A glutamine on a helix near the N-terminus of the target lay where several loops of the starting antibody Fv converged. The target was the tail completion protein gp17 from Bacillaceae, or possibly one domain of it. All structures and binding effects described here were predicted by computation, and none was measured in a laboratory.

Target sequence: MDSLDMFYQALKADPYISEQVGPRIKYYEYPESGDVDKPYMVLEEIAPSEPGSYADGTWLTLSVFVHVEIWSPNRTTTRLLAEKVRDHIWDTFKIRQVGGLTEYDNEVFRDARRYQGSVYREDLDQL

Starting Fv: VH: EVQLVQSGRGLVRPGGSLRLSCAASGFTFSSYNMSWVRQGPGMGLEWVSTILAVLSLKYYVDSVKGRFTISRDNSKDTLFLHMTSLRAEDTAVYYCAKLNSTPDTGSYFDSWGQGTLVTVSS VL: DIVMTQSPSTLSASVGDRVTITCRASQSNSSYLAWYQQKPGKAPKLLMYKTSTLHTGVPSRFSGSGSGTEFTLTISSLQTDDFATYYCQKDLAYLITFGPGTKVEIK

The two are predicted to dock like this:
């Protein structure tokens, strides 16, 4: 299970996030051909997932460390999207925001936050 | 080749319960999101529910929330829909379907089961 | 919630005709649209996804176009195998919505 795929699948499930960024969620970089007049989101894995919480000769959790950037020409939209991401990721995975910054440059608002935590190994249910 | 083979038809009274199954083969079942889509007599297609590969997260159309439960058994490559408190308007052919969803493609169904007729009638 | 409409609801055509089916979405934030073909008593079959990408094995007489809120499926020269009902589909947050369908009938 790729941590970016985990984030994408969960974030897509939020109606507000999907309504605002729809097909404009990308991994690592937003393409130069992409629409920048509408909100877009970039996901990046900061560190590879590592096994943890060992028991019975196996590991029970995987670490997650993911960066989420939101870009939008509208300040309120950018903030609401970032708050929705924070809350949805916490509700879904119990992964917390561990840092972030906001910027305004060239008439575009940017909200960049980092999320870190551990998730249970879903592969244990897949024999 | 991807195959989705569904359980046979069901006939239940209003308020009754029924469990549908869908056996998958030809792909790594545990890696894909799966859905149920239904079609009433002479009607169009209506999405019912999706279960994700991620944490088996589950989503439902509002009309079935609290009554239907989607589940999967990845050790047997099988998808289920447990239906309770059935109503006449739940009468439909129920299809299981394999859902693709990526940032680059969006969501679409590339494979469908043969359908299971569920009739809810007095 | 996305509301999807299709026009026409029913279309009569002859073999060899050029056929165009229109799908409209209430929201422009999703560019991903899929088309399905369904024959009576059969499961739907994927024709194309991502608006215009043909699924494997779909004949080249099928094409798709559109953006924003309006999308079209075109059959350049209708064949006997193409008489069916066609559905468009979009999603928002795994809330998957189908159009009401367009039935293509023999004239």
């Amino acid at each position: 299970m790729d941590s970016l795929d985990m984030f994408y699948q969960a974030l897509k499930a939020d109606p507000y996030i999907s309504e605002q960024v729809g097909p404009r969620i990308k991994y690592y970089e937003y393409p130069e051909s992409g629409d920048v007049d509408k909100p877009y989101m970039v996901l990046e894995e900061i560190a590879p997932s590592e096994p943890g919480s060992y028991a019975d000769g196996t590991w029970l959790t995987l670490s997650v460390f993911v960066h989420v950037e939101i870009w939008s020409p509208n300040r309120t939209t950018t903030r609401l999207l970032a708050e929705k991401v924070r809350d949805h990721i916490w509700d879904t995975f119990k992964i917390r925001q561990v840092g972030g910054l906001t910027e305004y440059d060239n008439e575009v608002f940017r909200d960049a936050r980092r999320y870190q935590g551990s998730v249970y190994r879903e592969d244990l249910d897949q024999l | 080749e991807v195959q989705l083979v569904q359980s046979g038809r069901g006939l239940v009274r209003p308020g009754g319960s029924l469990r549908l199954s869908c056996a998958a083969s030809g792909f790594t079942f545990s890696s894909y999101n799966m859905s149920w889509v239904r079609q009433g007599p002479g009607m169009g297609l209506e999405w019912v529910s999706t279960i994700l590969a991620v944490l088996s997260l589950k989503y439902y159309v509002d009309s079935v929330k609290g009554r239907f439960t989607i589940s999967r058994d990845n050790s047997k490559d099988t998808l289920f829909l447990h239906m309770t408190s059935l109503r006449a308007e739940d009468t439909a052919v129920y299809y299981c379907a394999k859902l693709n969803s990526t940032p680059d493609t969006g969501s679409y169904f590339d494979s469908w089961g043969q359908g299971t007729l569920v009739t809810v009638s007095s | 919630d996305i509301v999807m409409t299709q026009s026409p609801s029913t279309l009569s055509a002859s073999v060899g005709d050029r056929v165009t089916i229109t799908c409209r979405a209430s929201q422009s934030n999703s560019s991903y649209l899929a088309w399905y073909q369904q024959k009576p008593g059969k499961a739907p079959k994927l024709l194309m996804y991502k608006t215009s990408t043909l699924h494997t094995g779909v004949p080249s007489r099928f094409s798709g176009s559109g953006s924003g809120t309006e999308f079209t499926l075109t059959i350049s020269s209708l064949q006997t195998d193409d008489f069916a009902t066609y559905y468009c589909q979009k999603d928002l947050a795994y809330l998957i919505t189908f159009g009401p369908g367009t039935k293509v009938e023999i004239k």

Residues are numbered sequentially along each chain; antibody residues are marked VH or VL, and unmarked ones belong to the target. The glutamine was Gln9. Each variant was built on the working design, the best so far, and compared with it.

The first variant combined VH N33S, A53S and P103R. VH Asn33 in CDR-H1 had hydrogen-bonded to Gln9, VH Ala53 in CDR-H2 had grazed Met1, and VH Pro103 in CDR-H3 had packed against Tyr8 and Tyr27. With these substitutions in place, predicted binding was weaker. The arginine kept the packing and added a hydrogen bond to Tyr27, but the shorter VH Ser33 only brushed Gln9, and VH Val54 left Met1. Those losses, or the loss of proline's rigidity, may have outweighed the new bond.

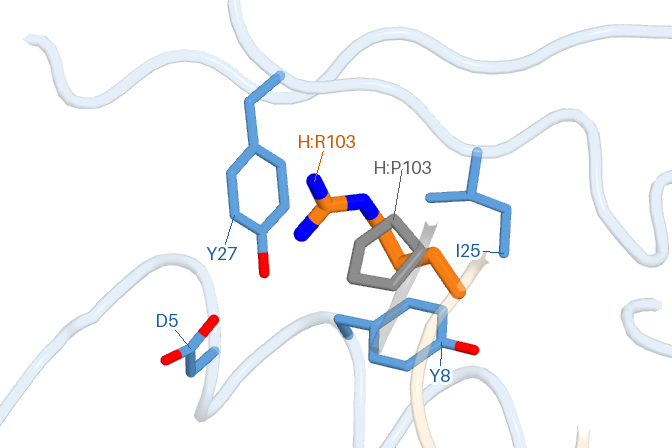
VH P103R beside Tyr8 and Tyr27, with the old side chain gray, the new one orange and target residues blue. The close-ups each come from a single predicted structure, whose polar contacts are dashed; the text goes by what most predictions agree on, which may be fewer bonds.

VH N33F came with VL Y32R and D91E. VH Asn33 had bonded to Gln9, VL Tyr32 in CDR-L1 had rested on Pro23, and VL Asp91 in CDR-L3 had formed a salt bridge with Lys12. When these were introduced, modelled binding declined sharply. No reliable pose emerged, so the cause stayed unclear.

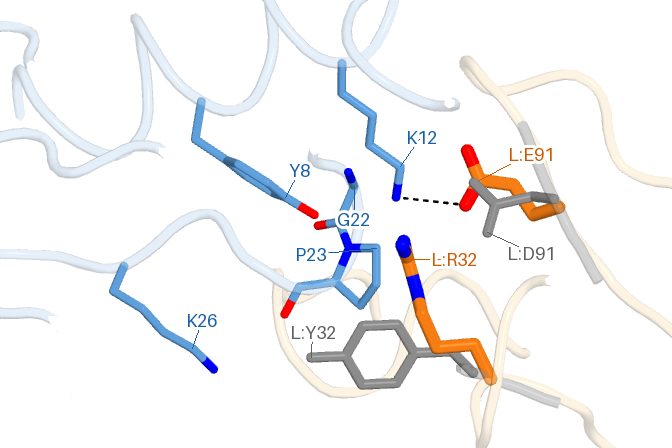
VL Y32R and D91E near Lys12, Pro23 and Lys26.

VH S101F stood alone, at a CDR-H3 serine that had made a backbone hydrogen bond to Gln9. Following this substitution, the target was predicted to be bound far worse. The complex could not be modelled with confidence. Phenylalanine offers the same backbone groups, so its ring was probably too bulky this close to the helix.

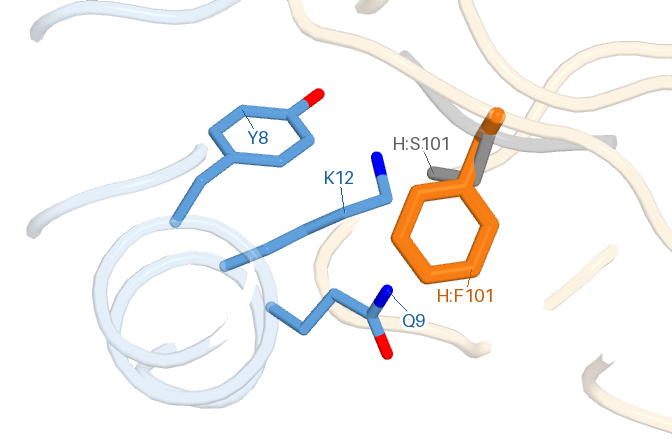
VH S101F beside Tyr8, Gln9 and Lys12.

Next came VH L55T and L57W in CDR-H2, with VL L92T in CDR-L3. The respective leucines had packed on Phe93, skimmed Thr92, and lain against Ser18 and Glu19. Given these substitutions, the variant was expected to fall short of the working design. VH Thr55 retained Phe93 and the tryptophan reached Ala10, Ala13 and Thr92, but VL Thr92 scarcely met Ser18. VH Tyr59 lost Ala13, among other shifts, suggesting that the large ring displaced existing contacts.

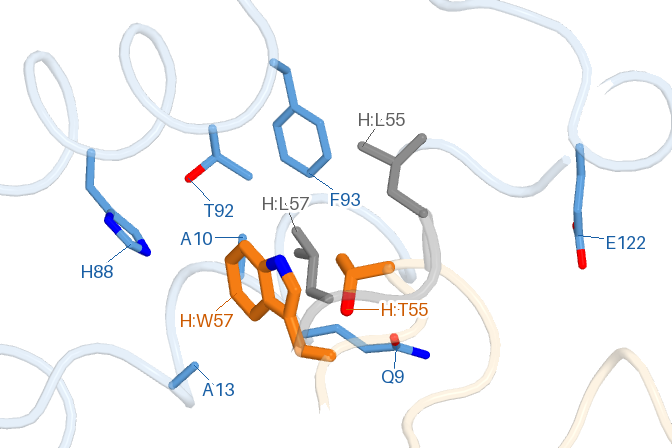
VH L57W and L55T near Ala10, Ala13, Thr92 and Phe93.

VL Y32G removed the ring that had rested on Pro23. The change seemed to do almost nothing to predicted binding. Glycine made no lasting contact, so that packing apparently contributed little overall.

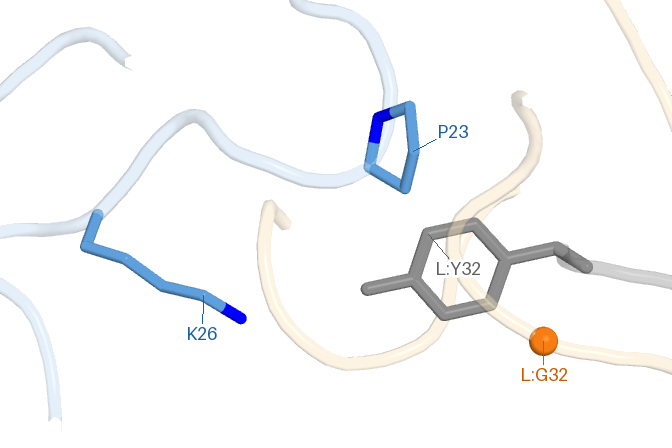
VL Y32G near Pro23 and Lys26.

VL A93V and Y94H altered CDR-L3. The alanine had packed on Ala13 and Pro15, while the tyrosine had hydrogen-bonded to Gln9 and lain against Gln9, Lys12 and Ala13. Following these substitutions, the Fv was predicted to bind about as tightly as before. Valine met Ser18, and histidine kept only Ala13. New hydrogen bonds from VH Ser101 to Gln9 and from the VH Leu55 backbone to Glu122 may have compensated.

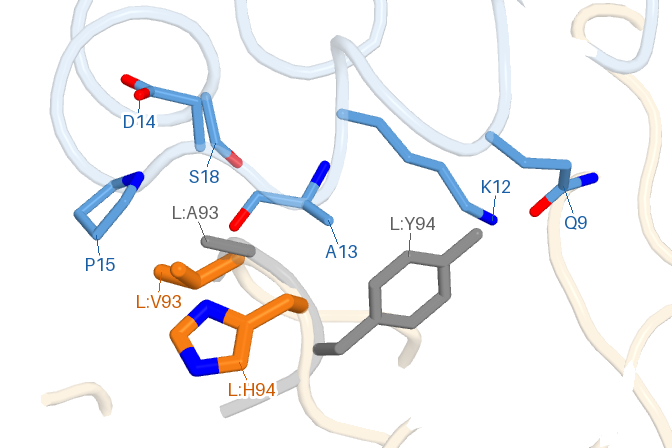
VL A93V and Y94H near Gln9, Ala13, Pro15 and Ser18.

VH P103D and S107I replaced the CDR-H3 proline on Tyr8 and Tyr27 and a serine that had grazed Lys12. With both in place, computed binding was much weaker. There was no dependable pose to inspect, though a charge against aromatic rings and a bulky hydrophobe beside lysine were both plausible liabilities.

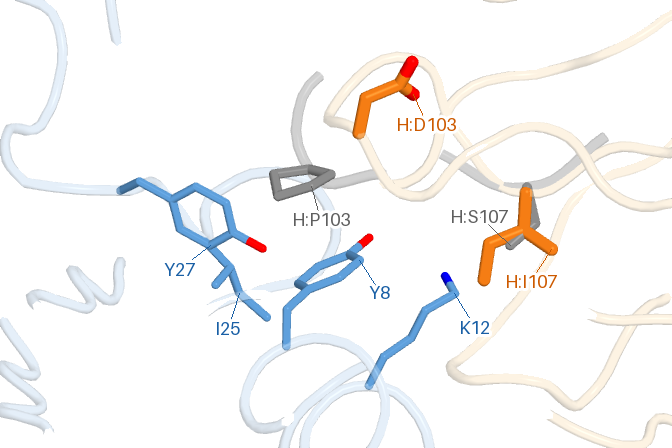
VH P103D and S107I near Tyr8, Lys12 and Tyr27, with the variant laid onto the earlier pose.

VL S30D changed a CDR-L1 serine that had only brushed Pro23. When it was introduced, predicted binding improved. The aspartate packed on Pro23 and formed salt bridges with Arg24 and Lys38, so its negative charge probably suited these previously unused basic loop residues. This variant became the working design.

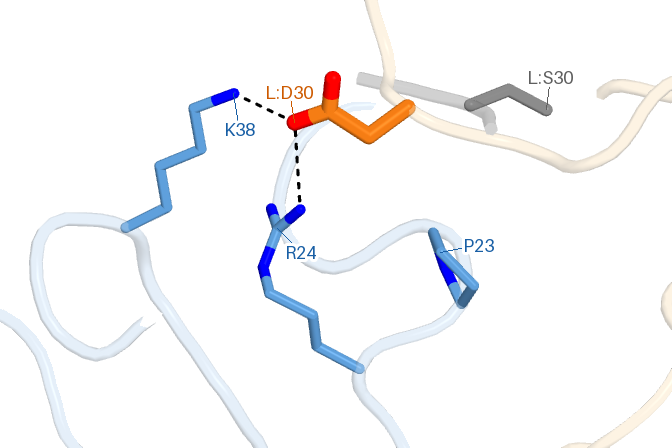
VL S30D beside Pro23, Arg24 and Lys38.

VL Y32W enlarged the ring on Pro23. Following this substitution, the target was expected to be bound worse. Tryptophan still packed on Pro23, but VL Ala93 lost Pro15. Perhaps the larger ring nudged CDR-L3, although the contacts did not fully explain the decline.

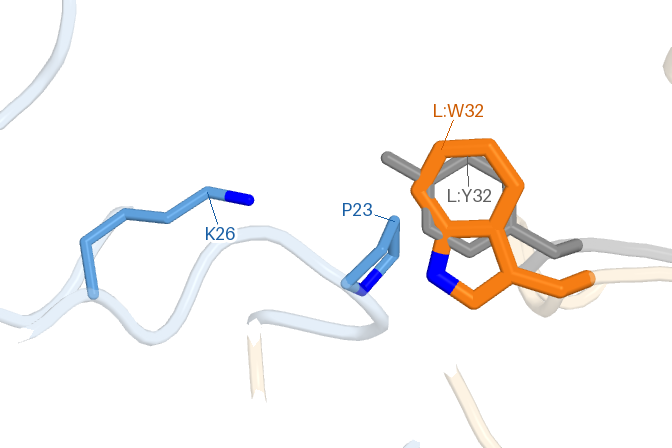
VL Y32W near Pro23 and Lys26.

VH S107T was paired with VL L92V. In the working design the serine had hydrogen-bonded to Lys12, and the leucine had packed on Ser18 and Glu19. Given this pair, the variant was expected to roughly equal the working design. Threonine's hydroxyl preserved the bond, while valine barely reached Ser18 and VL Ala93 again lost Pro15. That lost packing seemed to cost little here.

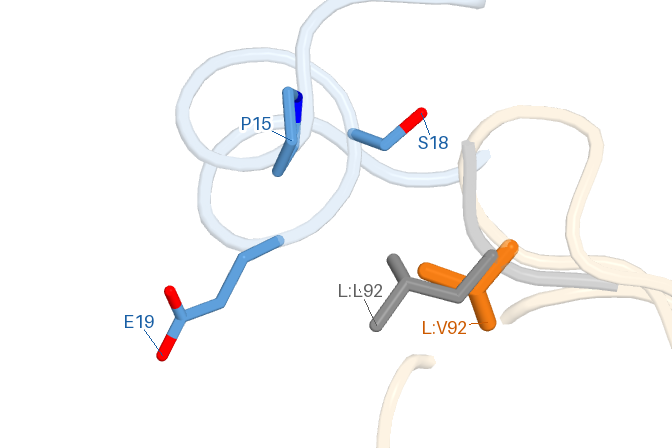
VL L92V near Pro15, Ser18 and Glu19.

VH S101W and P103Y came with VL N29R. The serine had bonded to Gln9, the proline had met Tyr8 and Tyr27, and the CDR-L1 asparagine had lightly touched Ser18, Glu19, Gly22 and Pro23. The changes seemed to hurt predicted binding badly. No convincing pose was found. Crowding at VH 101 would fit the phenylalanine result, though the other substitutions could have contributed.

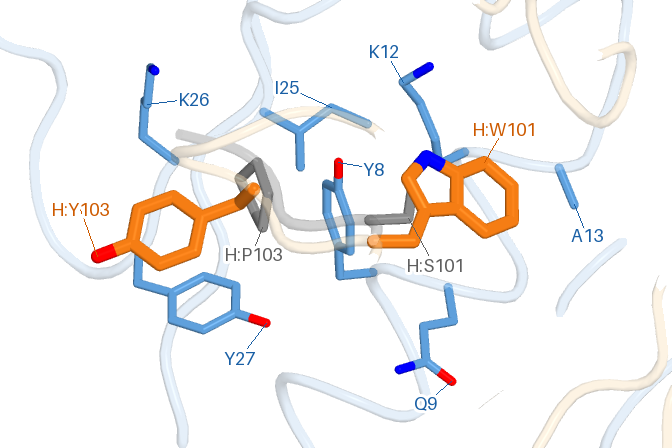
VH P103Y and S101W near Tyr8, Gln9, Lys12 and Tyr27.

VL N29L and Y32A replaced that same lightly engaged asparagine and the tyrosine on Pro23. Following these substitutions, the Fv was predicted to bind less tightly. Neither new residue held a contact, and CDR-H2 lost packing on Met1 and Asp123. Since glycine had been tolerated at VL 32, losing the polar asparagine was the likelier cause, although that earlier test preceded VL S30D.

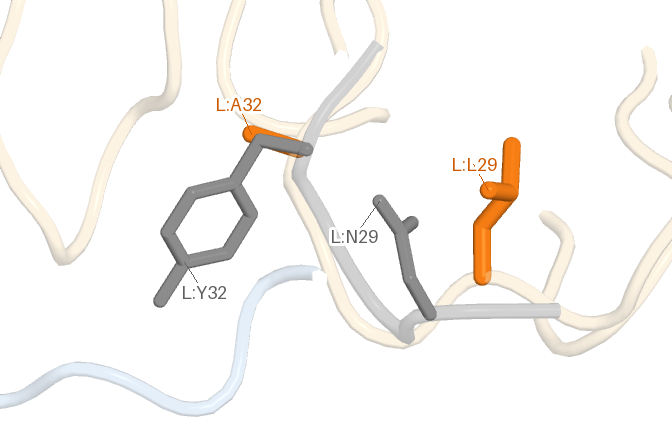
VL N29L and Y32A, with the old binder laid onto the new pose and no target residue near enough to draw.

VL Y32W returned alongside L92F and Y94S. The old residues had contacted, respectively, Pro23, the Ser18 and Glu19 pair, and Gln9, Lys12 and Ala13. With all three in place, predicted binding was stronger. Tryptophan only grazed Pro23, phenylalanine covered Ser18 and Glu19, and serine kept Ala13. VH Asn33 and Val54 released Gln9, but VH Leu52 packed there, and VH Leu55 gained Met6 and Val119. Shrinking VL 94 may have let CDR-H2 settle differently, though no single substitution could be credited. All three were carried forward.

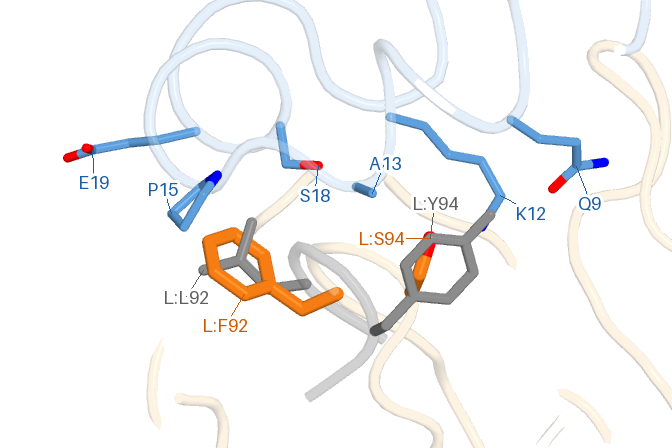
VL Y94S and L92F near Gln9, Ala13, Ser18 and Glu19.

VH T102L was combined with VL L95I. The CDR-H3 threonine had made a backbone hydrogen bond to Tyr8, and the CDR-L3 leucine had made no steady contact. When the pair was introduced, modelled binding improved. VH Leu102 kept the backbone bond, and VL Ile95 stayed off the target. VL Asn29 now hydrogen-bonded to Ser18 and packed on Gly22, while VL Phe92 left Ser18. The benefit was probably indirect, through loop positioning. Both substitutions joined the working design.

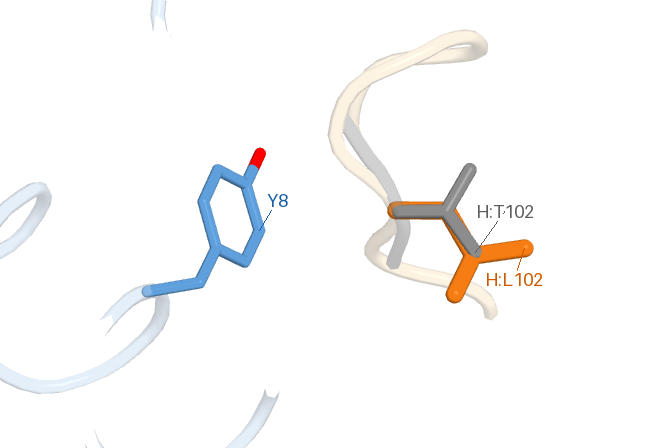
VH T102L beside Tyr8.

VH L57F and VL D91I replaced a leucine that by then packed on Phe93 and the aspartate paired with Lys12. Following these substitutions, the target was predicted to be bound far worse. The new phenylalanine merely brushed Ala13, isoleucine made no stable contact, and backbone bonds to Glu122 and Tyr8 disappeared. Leaving Lys12 without its acidic partner was a likely cost, though inseparable from the CDR-H2 change.

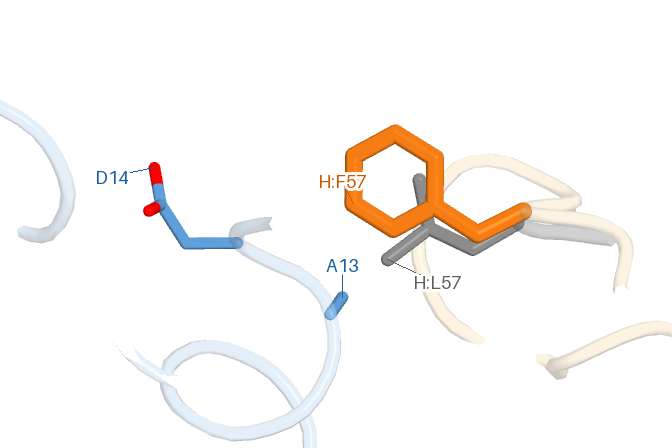
VH L57F near Ala13 and Asp14, with the old binder laid onto the new pose.

The best design overall therefore carried VH T102L and VL S30D, Y32W, L92F, Y94S and L95I. It was predicted to bind far better than the starting Fv, with a confidently modelled interface.

Final Fv: VH: EVQLVQSGRGLVRPGGSLRLSCAASGFTFSSYNMSWVRQGPGMGLEWVSTILAVLSLKYYVDSVKGRFTISRDNSKDTLFLHMTSLRAEDTAVYYCAKLNSLPDTGSYFDSWGQGTLVTVSS VL: DIVMTQSPSTLSASVGDRVTITCRASQSNDSWLAWYQQKPGKAPKLLMYKTSTLHTGVPSRFSGSGSGTEFTLTISSLQTDDFATYYCQKDFASIITFGPGTKVEIK

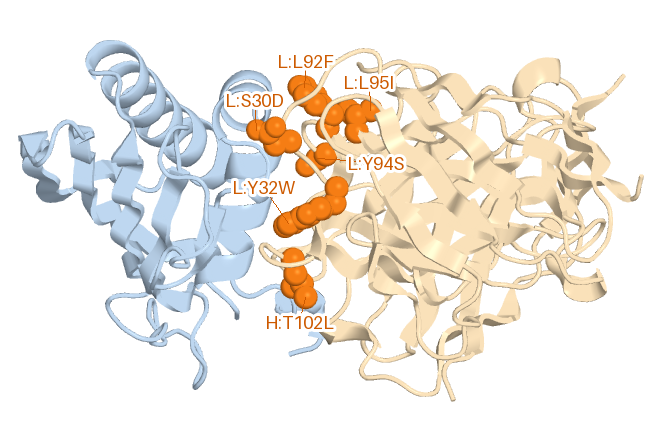
The final complex, with the target pale blue, the binder pale orange and side chains differing from the start as orange spheres.

For this target, the predictions favored acidic side chains facing its basic residues: aspartate at VL 30 for Arg24 and Lys38, at VL 91 for Lys12, and at VH 104 for Lys26. Only the first was tested alone. They also favored a small serine at VH 101 against Gln9, proline at VH 103 against Tyr8 and Tyr27, and a polar asparagine at VL 29 for Ser18. Aliphatic CDR-H2 residues at VH 54, 55 and 57 suited the hydrophobic patch of Met6, Phe93 and Val119.

The clearest thing to avoid was an aromatic ring at VH 101. Variants replacing VH Pro103 or VL Asp91, or putting a ring at VH 57, also had poorer predicted binding, though always alongside other substitutions. VL 32, 92 and 94 were more accommodating and were best judged in combination, since tryptophan at VL 32 lowered predicted binding alone yet remained in the best design.